The target is a J domain-containing protein from a Gammaproteobacteria bacterium: MMNLTQCYKILDIKGNEDLSKIKRAFIKVALKHHPDKTSNDLDSNQRFIEAREAYDNIMKFKKLTG

The starting antibody Fv, with each chain numbered sequentially: VH: QVQLVQSGAEVKKPGASVKVSCKASGYTSTDAYTHWVRQAPGQGLEWMGWINFKSGKTNYAQKFQGRVTMTRDTSISTAYMELSRLRSDDTAVYYCARAFGFTGDFLKGIPMYWGQGTLVTVSS VL: DIQMTQSPSSLSASVGDRVTITCRASQSIDSDLNWYQQKPGKAPKLLIYAADDPYSGVPSRFSGSGSGTDFTLTISSLQPEDFATYYCQQFESEPITFGQGTKVEIK

This is the structural model for those sequences.
Amino acid sequence: MMNLTQCYKILDIKGNEDLSKIKRAFIKVALKHHPDKTSNDLDSNQRFIEAREAYDNIMKFKKLTG
Amino acid sequence: QVQLVQSGAEVKKPGASVKVSCKASGYTSTDAYTHWVRQAPGQGLEWMGWINFKSGKTNYAQKFQGRVTMTRDTSISTAYMELSRLRSDDTAVYYCARAFGFTGDFLKGIPMYWGQGTLVTVSS
Amino acid sequence: DIQMTQSPSSLSASVGDRVTITCRASQSIDSDLNWYQQKPGKAPKLLIYAADDPYSGVPSRFSGSGSGTDFTLTISSLQPEDFATYYCQQFESEPITFGQGTKVEIK
Repeated sequence: MMNLTQCYKILDIKGNEDLSKIKRAFIKVALKHHPDKTSNDLDSNQRFIEAREAYDNIMKFKKLTG
Repeated sequence: QVQLVQSGAEVKKPGASVKVSCKASGYTSTDAYTHWVRQAPGQGLEWMGWINFKSGKTNYAQKFQGRVTMTRDTSISTAYMELSRLRSDDTAVYYCARAFGFTGDFLKGIPMYWGQGTLVTVSS
Repeated sequence: DIQMTQSPSSLSASVGDRVTITCRASQSIDSDLNWYQQKPGKAPKLLIYAADDPYSGVPSRFSGSGSGTDFTLTISSLQPEDFATYYCQQFESEPITFGQGTKVEIK
């Protein structure tokens, strides 16, 4: 399970961004690495999965503390 | 890269139905949304609805509610749109367009792969 | 429903010109706006997603900006292949809606 610092690094954000900026950061990573785009490249698939998890974890944290 | 290939042009009489297919080729995940968008001759783009390829859940624009049915067959990576009780103003090119799915659903609004379009002509 | 209004409906410009197309939403859509290019007889192509992010393979002369209700697509130096109709599309809420389009013609 990734900690929040790791999640921020994966999305290339600092952690103090508003929800809209976090959403856009995830969209950018997802569109770069989604399996449909990369023809299922294994390294890109892992990056996509990590980005989804990072986003989900950040949003859970923000929802609880928000 | 994903490519979407649609079924061929159709000519229909008023009152009939048409069913357009949209087959995804290349590597395709099941967690995706297929949108249907039509364009009448010389007109802009009109959203008809989407189907979630994984769940089969649909959402139709109110204008088409009751006349449109969207389905999919995951075993052949194909989505379908059926429009019934056709009228002459249903003459249009019908596009399928695919957006990525995931938990949270906000990528569903970014259709980035488009089929070549299917001309449906409705005339007496 | 969120209405999207584009301006202008059409324009003529010369190769090398800077072209600006605007899109106004009837209510705030944050940055949930895409831009498409459509050439005659072809399907739309995604150019810009989420207001200002260029899609893969899109030439650098295309850029997007804006948030809330007012959005802009800019072509910094118009090329002959940019003759097309451009559409904005919001995805803040369903139904998904498109602007009426802006036809760009080369003088």

All structures and binding effects here are computed predictions, so experiments might tell a different story.

## Trial 1: Aromatic to aliphatic

Can heavy-chain Y27I and F100L, with light-chain Y49I, be regarded as beneficial for engaging the target?

Result: No, they are predicted to be inconsequential, and the starting design remains the current lead.

In CDR-H1, Ile27 gives up tyrosine's packing against target Pro35, Ser39 and Asn40. CDR-H3 Leu100 loses target Leu31, and framework Ile49 only grazes target Ile27 and Leu31. New hydrogen bonds elsewhere, to target Asp36 and Arg52, may compensate.

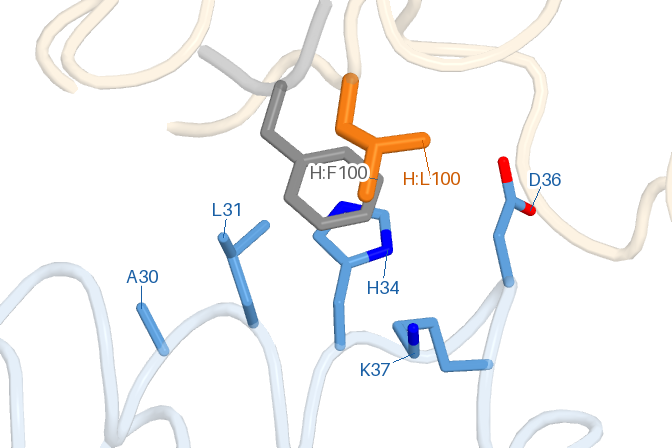
Heavy-chain F100L, with the old side chain gray, the new one orange, and target Ala30, Leu31, His34, Asp36 and Lys37 blue. Dashes in these pictures mark polar contacts in a single prediction; the description keeps to bonds found in a majority of the models.

## Trial 2: Along CDR-H3

Would you expect heavy-chain T103E and M112V to loosen the antibody's hold?

Result: No, they tighten the predicted hold, and this becomes the current lead.

Thr103 brushes target Arg52 and Asp56, while Glu103 brushes only Arg52. Val112 retains little of methionine's packing against target Leu31. A negative charge near Arg52 could help, but the contacts don't clearly explain the gain.

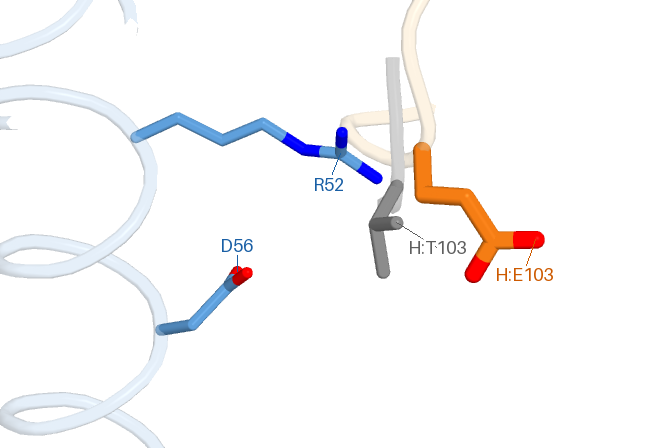
Heavy-chain T103E beside target Arg52 and Asp56.

## Trial 3: A ring for a glycine

Do heavy-chain G104Y and K108R make the antibody less effective at binding?

Result: No, it is predicted to be more effective, and both mutations join the current lead.

Gly104 in CDR-H3 has no lasting contact. Tyr104 rests against target Phe26, Tyr55 and Asp56, all in helices, and hydrogen-bonds to Asp56. Position 108 stays off the target, so the tyrosine is the likelier contributor, though it isn't tested alone.

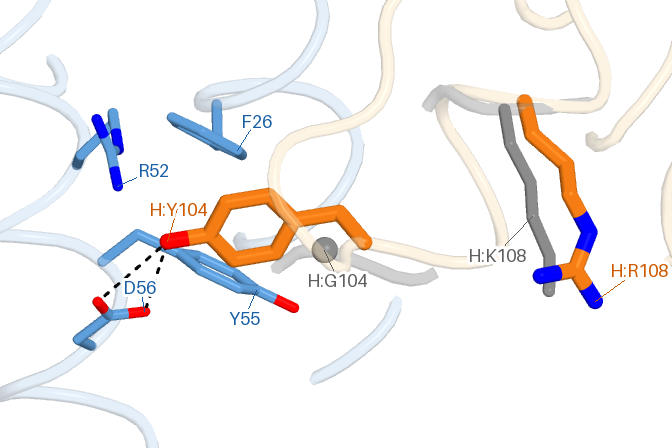
Heavy-chain G104Y and K108R, with target Phe26, Arg52, Tyr55 and Asp56.

## Trial 4: An acid and an indole

Is binding impaired by heavy-chain F106E and Y113W?

Result: Yes, predicted binding is severely impaired. The current lead stands.

Phe106 in CDR-H3 nestles among target Lys23, Phe26, Ile27 and Tyr55. Glutamate hydrogen-bonds to Tyr55 but abandons Phe26 and Ile27, and its charge probably suits this greasy patch poorly. Further along the loop, Trp113 keeps packing against target Asp36 but loses tyrosine's hydrogen bond to the target's Lys37 backbone.

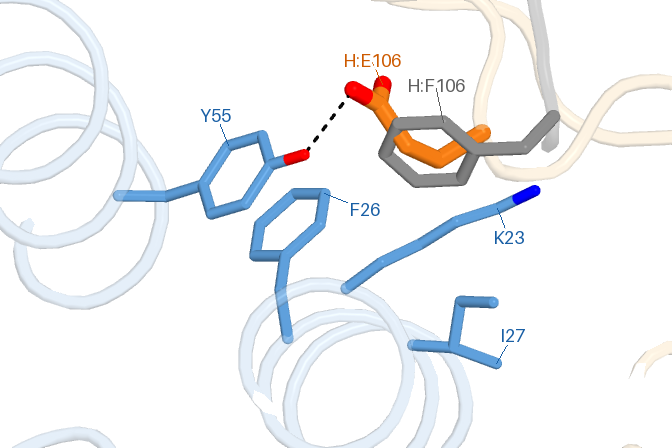
Heavy-chain F106E among target Lys23, Phe26, Ile27 and Tyr55.

## Trial 5: Both CDR3 loops

Do you estimate that heavy-chain R98G and F106L, with light-chain F91W, improve, impair or maintain binding?

Result: They likely impair it, according to the prediction, and are set aside.

Gly98 erases the CDR-H3 salt bridge to target Asp36. Leu106 keeps phenylalanine's partners with a smaller surface, and CDR-L3 Trp91 newly reaches target Lys23 and Ile27. The missing bridge is a plausible cause, but its effect isn't isolated.

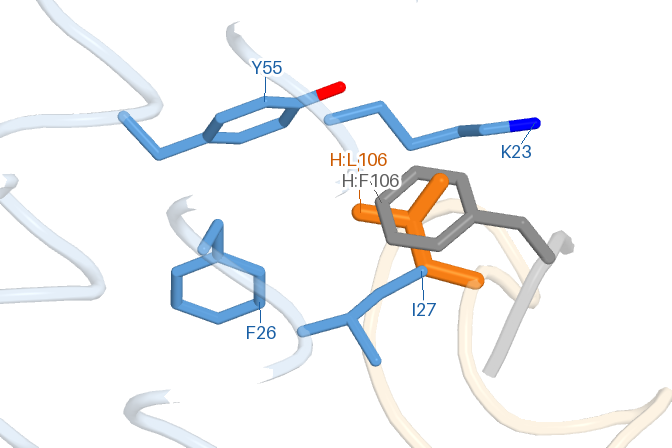
Heavy-chain F106L with target Lys23, Phe26, Ile27 and Tyr55.

## Trial 6: The CDR-L1 aspartates

Up, down or flat: how do light-chain D30T and D32E affect binding?

Result: Predicted binding goes down, so neither is kept.

Thr30 drops aspartate's faint contact with target Ser20, while Glu32 preserves the salt bridge to target Lys23. Heavy-chain Phe102 also slips off target Arg52. Less negative charge near a basic helix, or a longer bridging side chain, might be responsible.

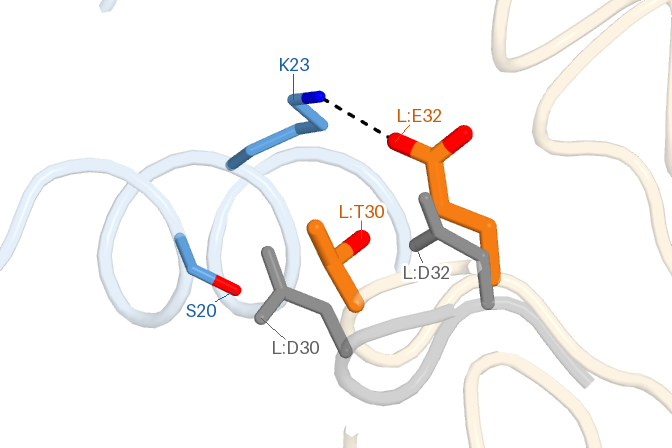
Light-chain D30T and D32E near target Ser20 and Lys23.

## Trial 7: Exchanging rings

Can heavy-chain F102H, Y104F and F106Y be considered beneficial for target engagement?

Result: No, they are predicted to be highly detrimental. The current lead stays.

Within CDR-H3, His102 trades target His34 and Phe48 for Phe26. Phe104 loses the hydrogen bond to target Asp56 and the packing against Phe26 and Tyr55. Tyr106, like glutamate earlier, hydrogen-bonds to target Tyr55 but leaves Phe26 and Ile27. The placement of polar groups seems to matter even among similar rings.

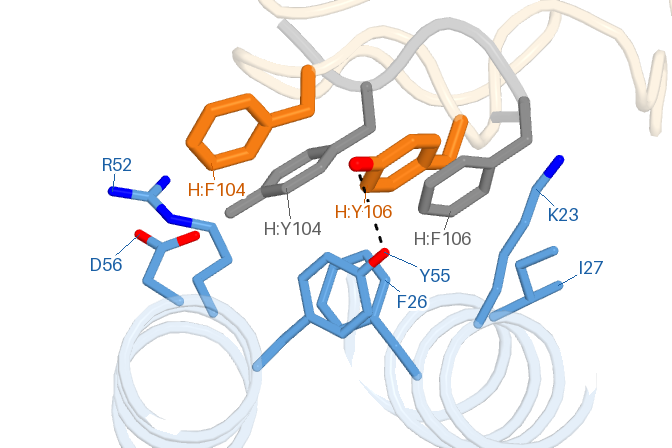
Heavy-chain Y104F and F106Y with target Lys23, Phe26, Ile27, Arg52, Tyr55 and Asp56.

## Trial 8: An acid on each chain

Would you expect heavy-chain F106E and light-chain A50D to loosen the hold on the target?

Result: Yes, the modelled hold loosens greatly, and both are discarded.

In CDR-L2, Asp50 adds a salt bridge to target Arg24, where alanine simply packs. Glu106 keeps target Phe26 this time but again loses Ile27. Both designs carrying F106E fall sharply, which casts suspicion on that shared mutation.

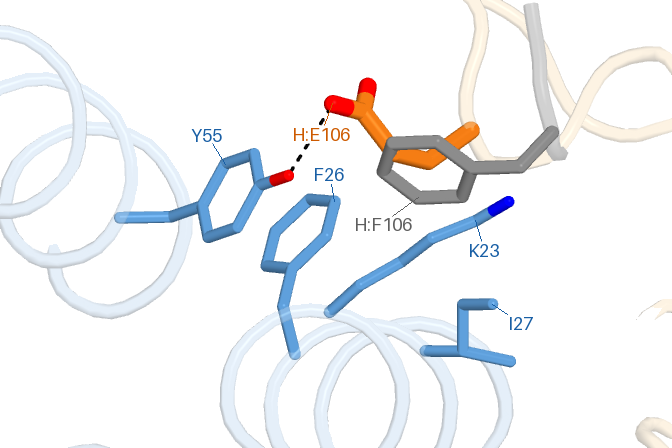
Heavy-chain F106E beside target Lys23, Phe26, Ile27 and Tyr55.

## Trial 9: CDR-H3 and CDR-L2

Do heavy-chain F100L and G109M, with light-chain D52S, render the antibody less effective at binding?

Result: No, it is computed to be more effective. All three enter the current lead.

Leu100 keeps target Leu31 and His34 while exchanging Asp36 for Ala30. Ser52 hydrogen-bonds to target Arg24, which aspartate only skims by this stage. Met109, like glycine, makes no stable contact. F100L also appears in the neutral first trial, so it can't simply take the credit.

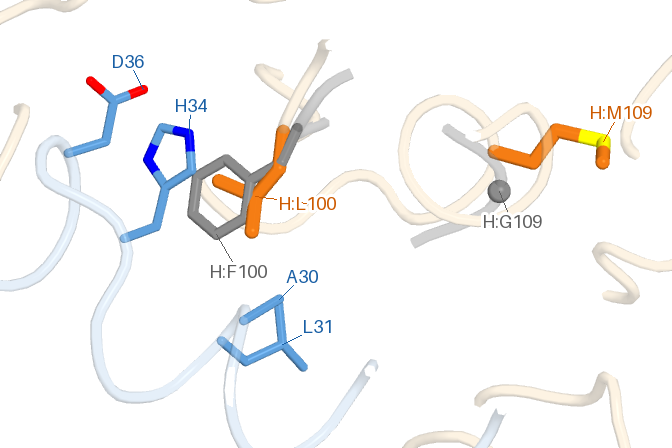
Heavy-chain F100L and G109M, with target Ala30, Leu31, His34 and Asp36.

## Trial 10: Moving rings and charges

Is binding impaired by heavy-chain S29F with light-chain Y55E and E94A?

Result: Yes, it is predicted to be impaired. The current lead is unchanged.

In CDR-H1, Phe29 gains packing against target His34 and Pro35 but forfeits serine's side-chain hydrogen bond to Asp36. CDR-L2 Glu55 swaps tyrosine's contact with target Leu31 for a salt bridge to Lys37. Either trade could be costly. Position 94 in CDR-L3 stays clear of the target.

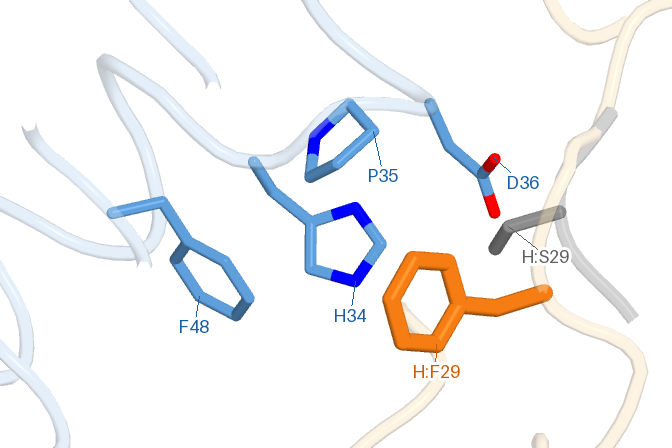
Heavy-chain S29F near target His34, Pro35, Asp36 and Phe48.

## Trial 11: A different third mutation

Would you estimate that heavy-chain S29F and T34I, with light-chain Y55E, improve, impair or maintain binding?

Result: They likely impair it, as modelled, and none is carried forward.

Phe29 and Glu55 repeat their trades, while CDR-H1 position 34 has no steady partner before or after. The recurring decline points toward S29F, Y55E or both, without separating them.

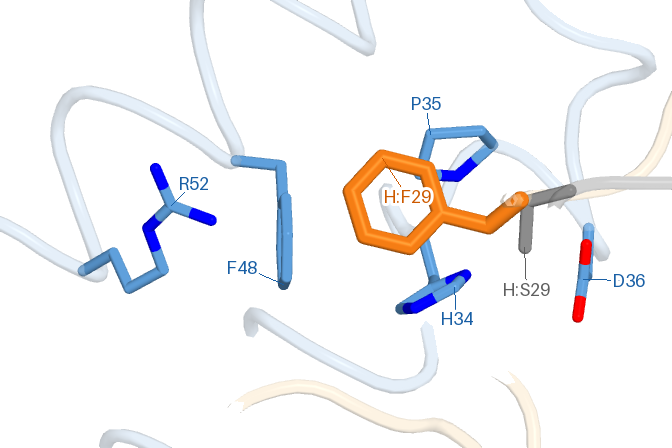
Heavy-chain S29F with target His34, Pro35, Asp36, Phe48 and Arg52.

## Trial 12: Branched side chains

Up, down or flat: what do heavy-chain F106I and light-chain Y49V do to binding?

Result: Down, in the prediction. The current lead keeps both rings.

Ile106 retains only target Ile27, and framework Val49 keeps target Leu31 but loses Ile27 and Lys28. Heavy-chain Tyr104 also comes away from target Phe26 and Tyr55. Hydrophobicity alone seems insufficient, perhaps because these shorter side chains cannot span the helical surface.

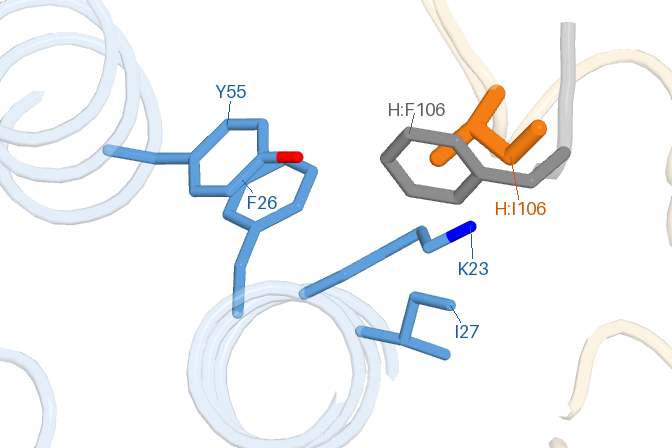
Heavy-chain F106I with target Lys23, Phe26, Ile27 and Tyr55.

## Trial 13: Glycines and an aspartate

Can heavy-chain S29G and L107G, with light-chain S56D, be regarded as beneficial?

Result: No, they are detrimental to predicted binding and are dropped.

Gly29 loses serine's hydrogen bonding to target Asp36, and CDR-H3 Gly107 loses leucine's packing against target Phe26 and Ala30. CDR-L2 Asp56 turns a hydrogen bond with target Lys37 into a salt bridge, apparently too little compensation. Glycines may also make the loops floppier.

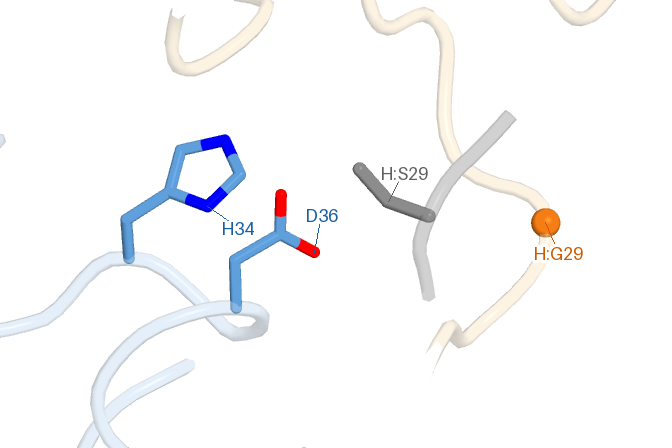
Heavy-chain S29G beside target His34 and Asp36.

## Trial 14: CDR-H1 and CDR-H2

Would you expect heavy-chain T34I and N52D to loosen the antibody's grip?

Result: No, the predicted grip is about the same, and the current lead is retained.

Neither position holds onto the target before or after mutation, which fits the flat outcome. Heavy-chain Ser29 loses its side-chain hydrogen bond to target Asp36, suggesting that this bond alone is not decisive.

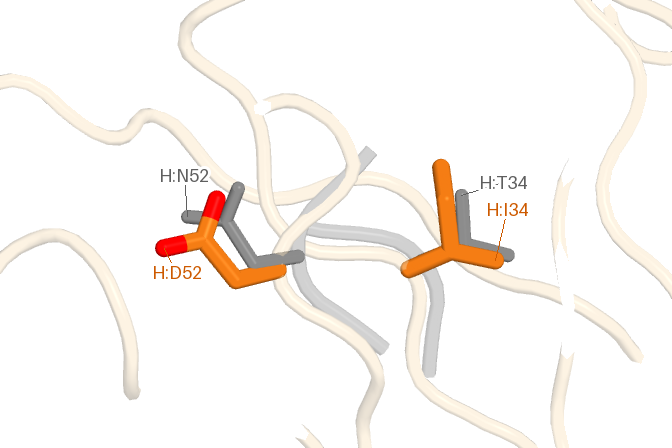
Heavy-chain T34I and N52D, with no target residue near enough to draw.

## Trial 15: Positive charges

Do heavy-chain Y27K and light-chain D32R make the antibody less effective at binding?

Result: Yes, it is predicted to be less effective, so neither is adopted.

Lys27 keeps target Ser39 but loses tyrosine's contacts with Pro35 and Asn40. In CDR-L1, Arg32 replaces the salt bridge to target Lys23 with a nearby positive charge. Repulsion and lost packing could both contribute.

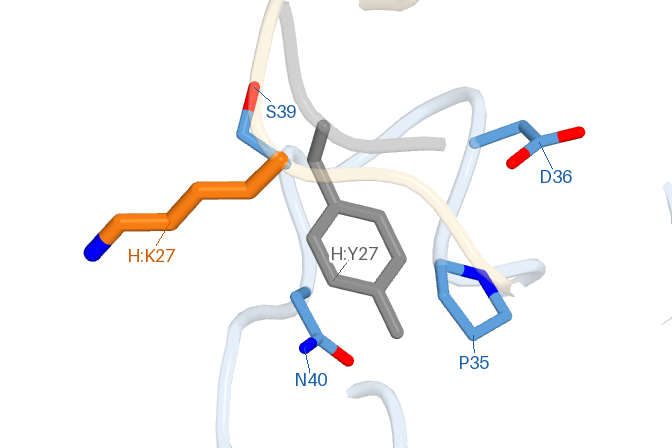
Heavy-chain Y27K near target Pro35, Asp36, Ser39 and Asn40.

## The final design

The best design comes from trial 9. It carries heavy-chain F100L, T103E, G104Y, K108R, G109M and M112V, plus light-chain D52S. It is predicted to bind far better than the start, with moderate confidence in the modelled interface.

Its sequence: VH: QVQLVQSGAEVKKPGASVKVSCKASGYTSTDAYTHWVRQAPGQGLEWMGWINFKSGKTNYAQKFQGRVTMTRDTSISTAYMELSRLRSDDTAVYYCARALGFEYDFLRMIPVYWGQGTLVTVSS VL: DIQMTQSPSSLSASVGDRVTITCRASQSIDSDLNWYQQKPGKAPKLLIYAASDPYSGVPSRFSGSGSGTDFTLTISSLQPEDFATYYCQQFESEPITFGQGTKVEIK

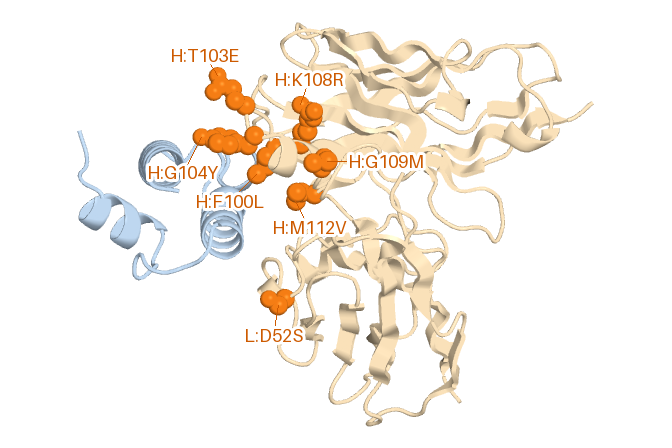
The final complex, with the target pale blue, the antibody pale orange and the mutated side chains as orange spheres.

## What this target wants

The predictions favor a hydrophobic CDR-H3 against the target's helices. Heavy-chain Phe106 covers target Lys23, Phe26, Ile27 and Tyr55, and every design replacing it fares worse, though always alongside other mutations. Heavy-chain Tyr104 adds a ring and a hydrogen bond to target Asp56, while heavy-chain Leu100, Phe102 and Leu107 extend the packing.

Around that core, they favor complementary polar groups: heavy-chain Arg98 and Ser29 at target Asp36, light-chain Asp32 at target Lys23, and light-chain Ser52 and Asp53 at target Arg24. Tyrosines at heavy-chain 27 and light-chain 49 and 55 supply further packing, although the first two give way to isoleucine in one neutral combination.

The predictions argue against polar or smaller residues at heavy-chain 106, glycine in place of contacting side chains, and positive charge beside target Lys23. They also discourage giving up nonpolar packing for an extra salt bridge.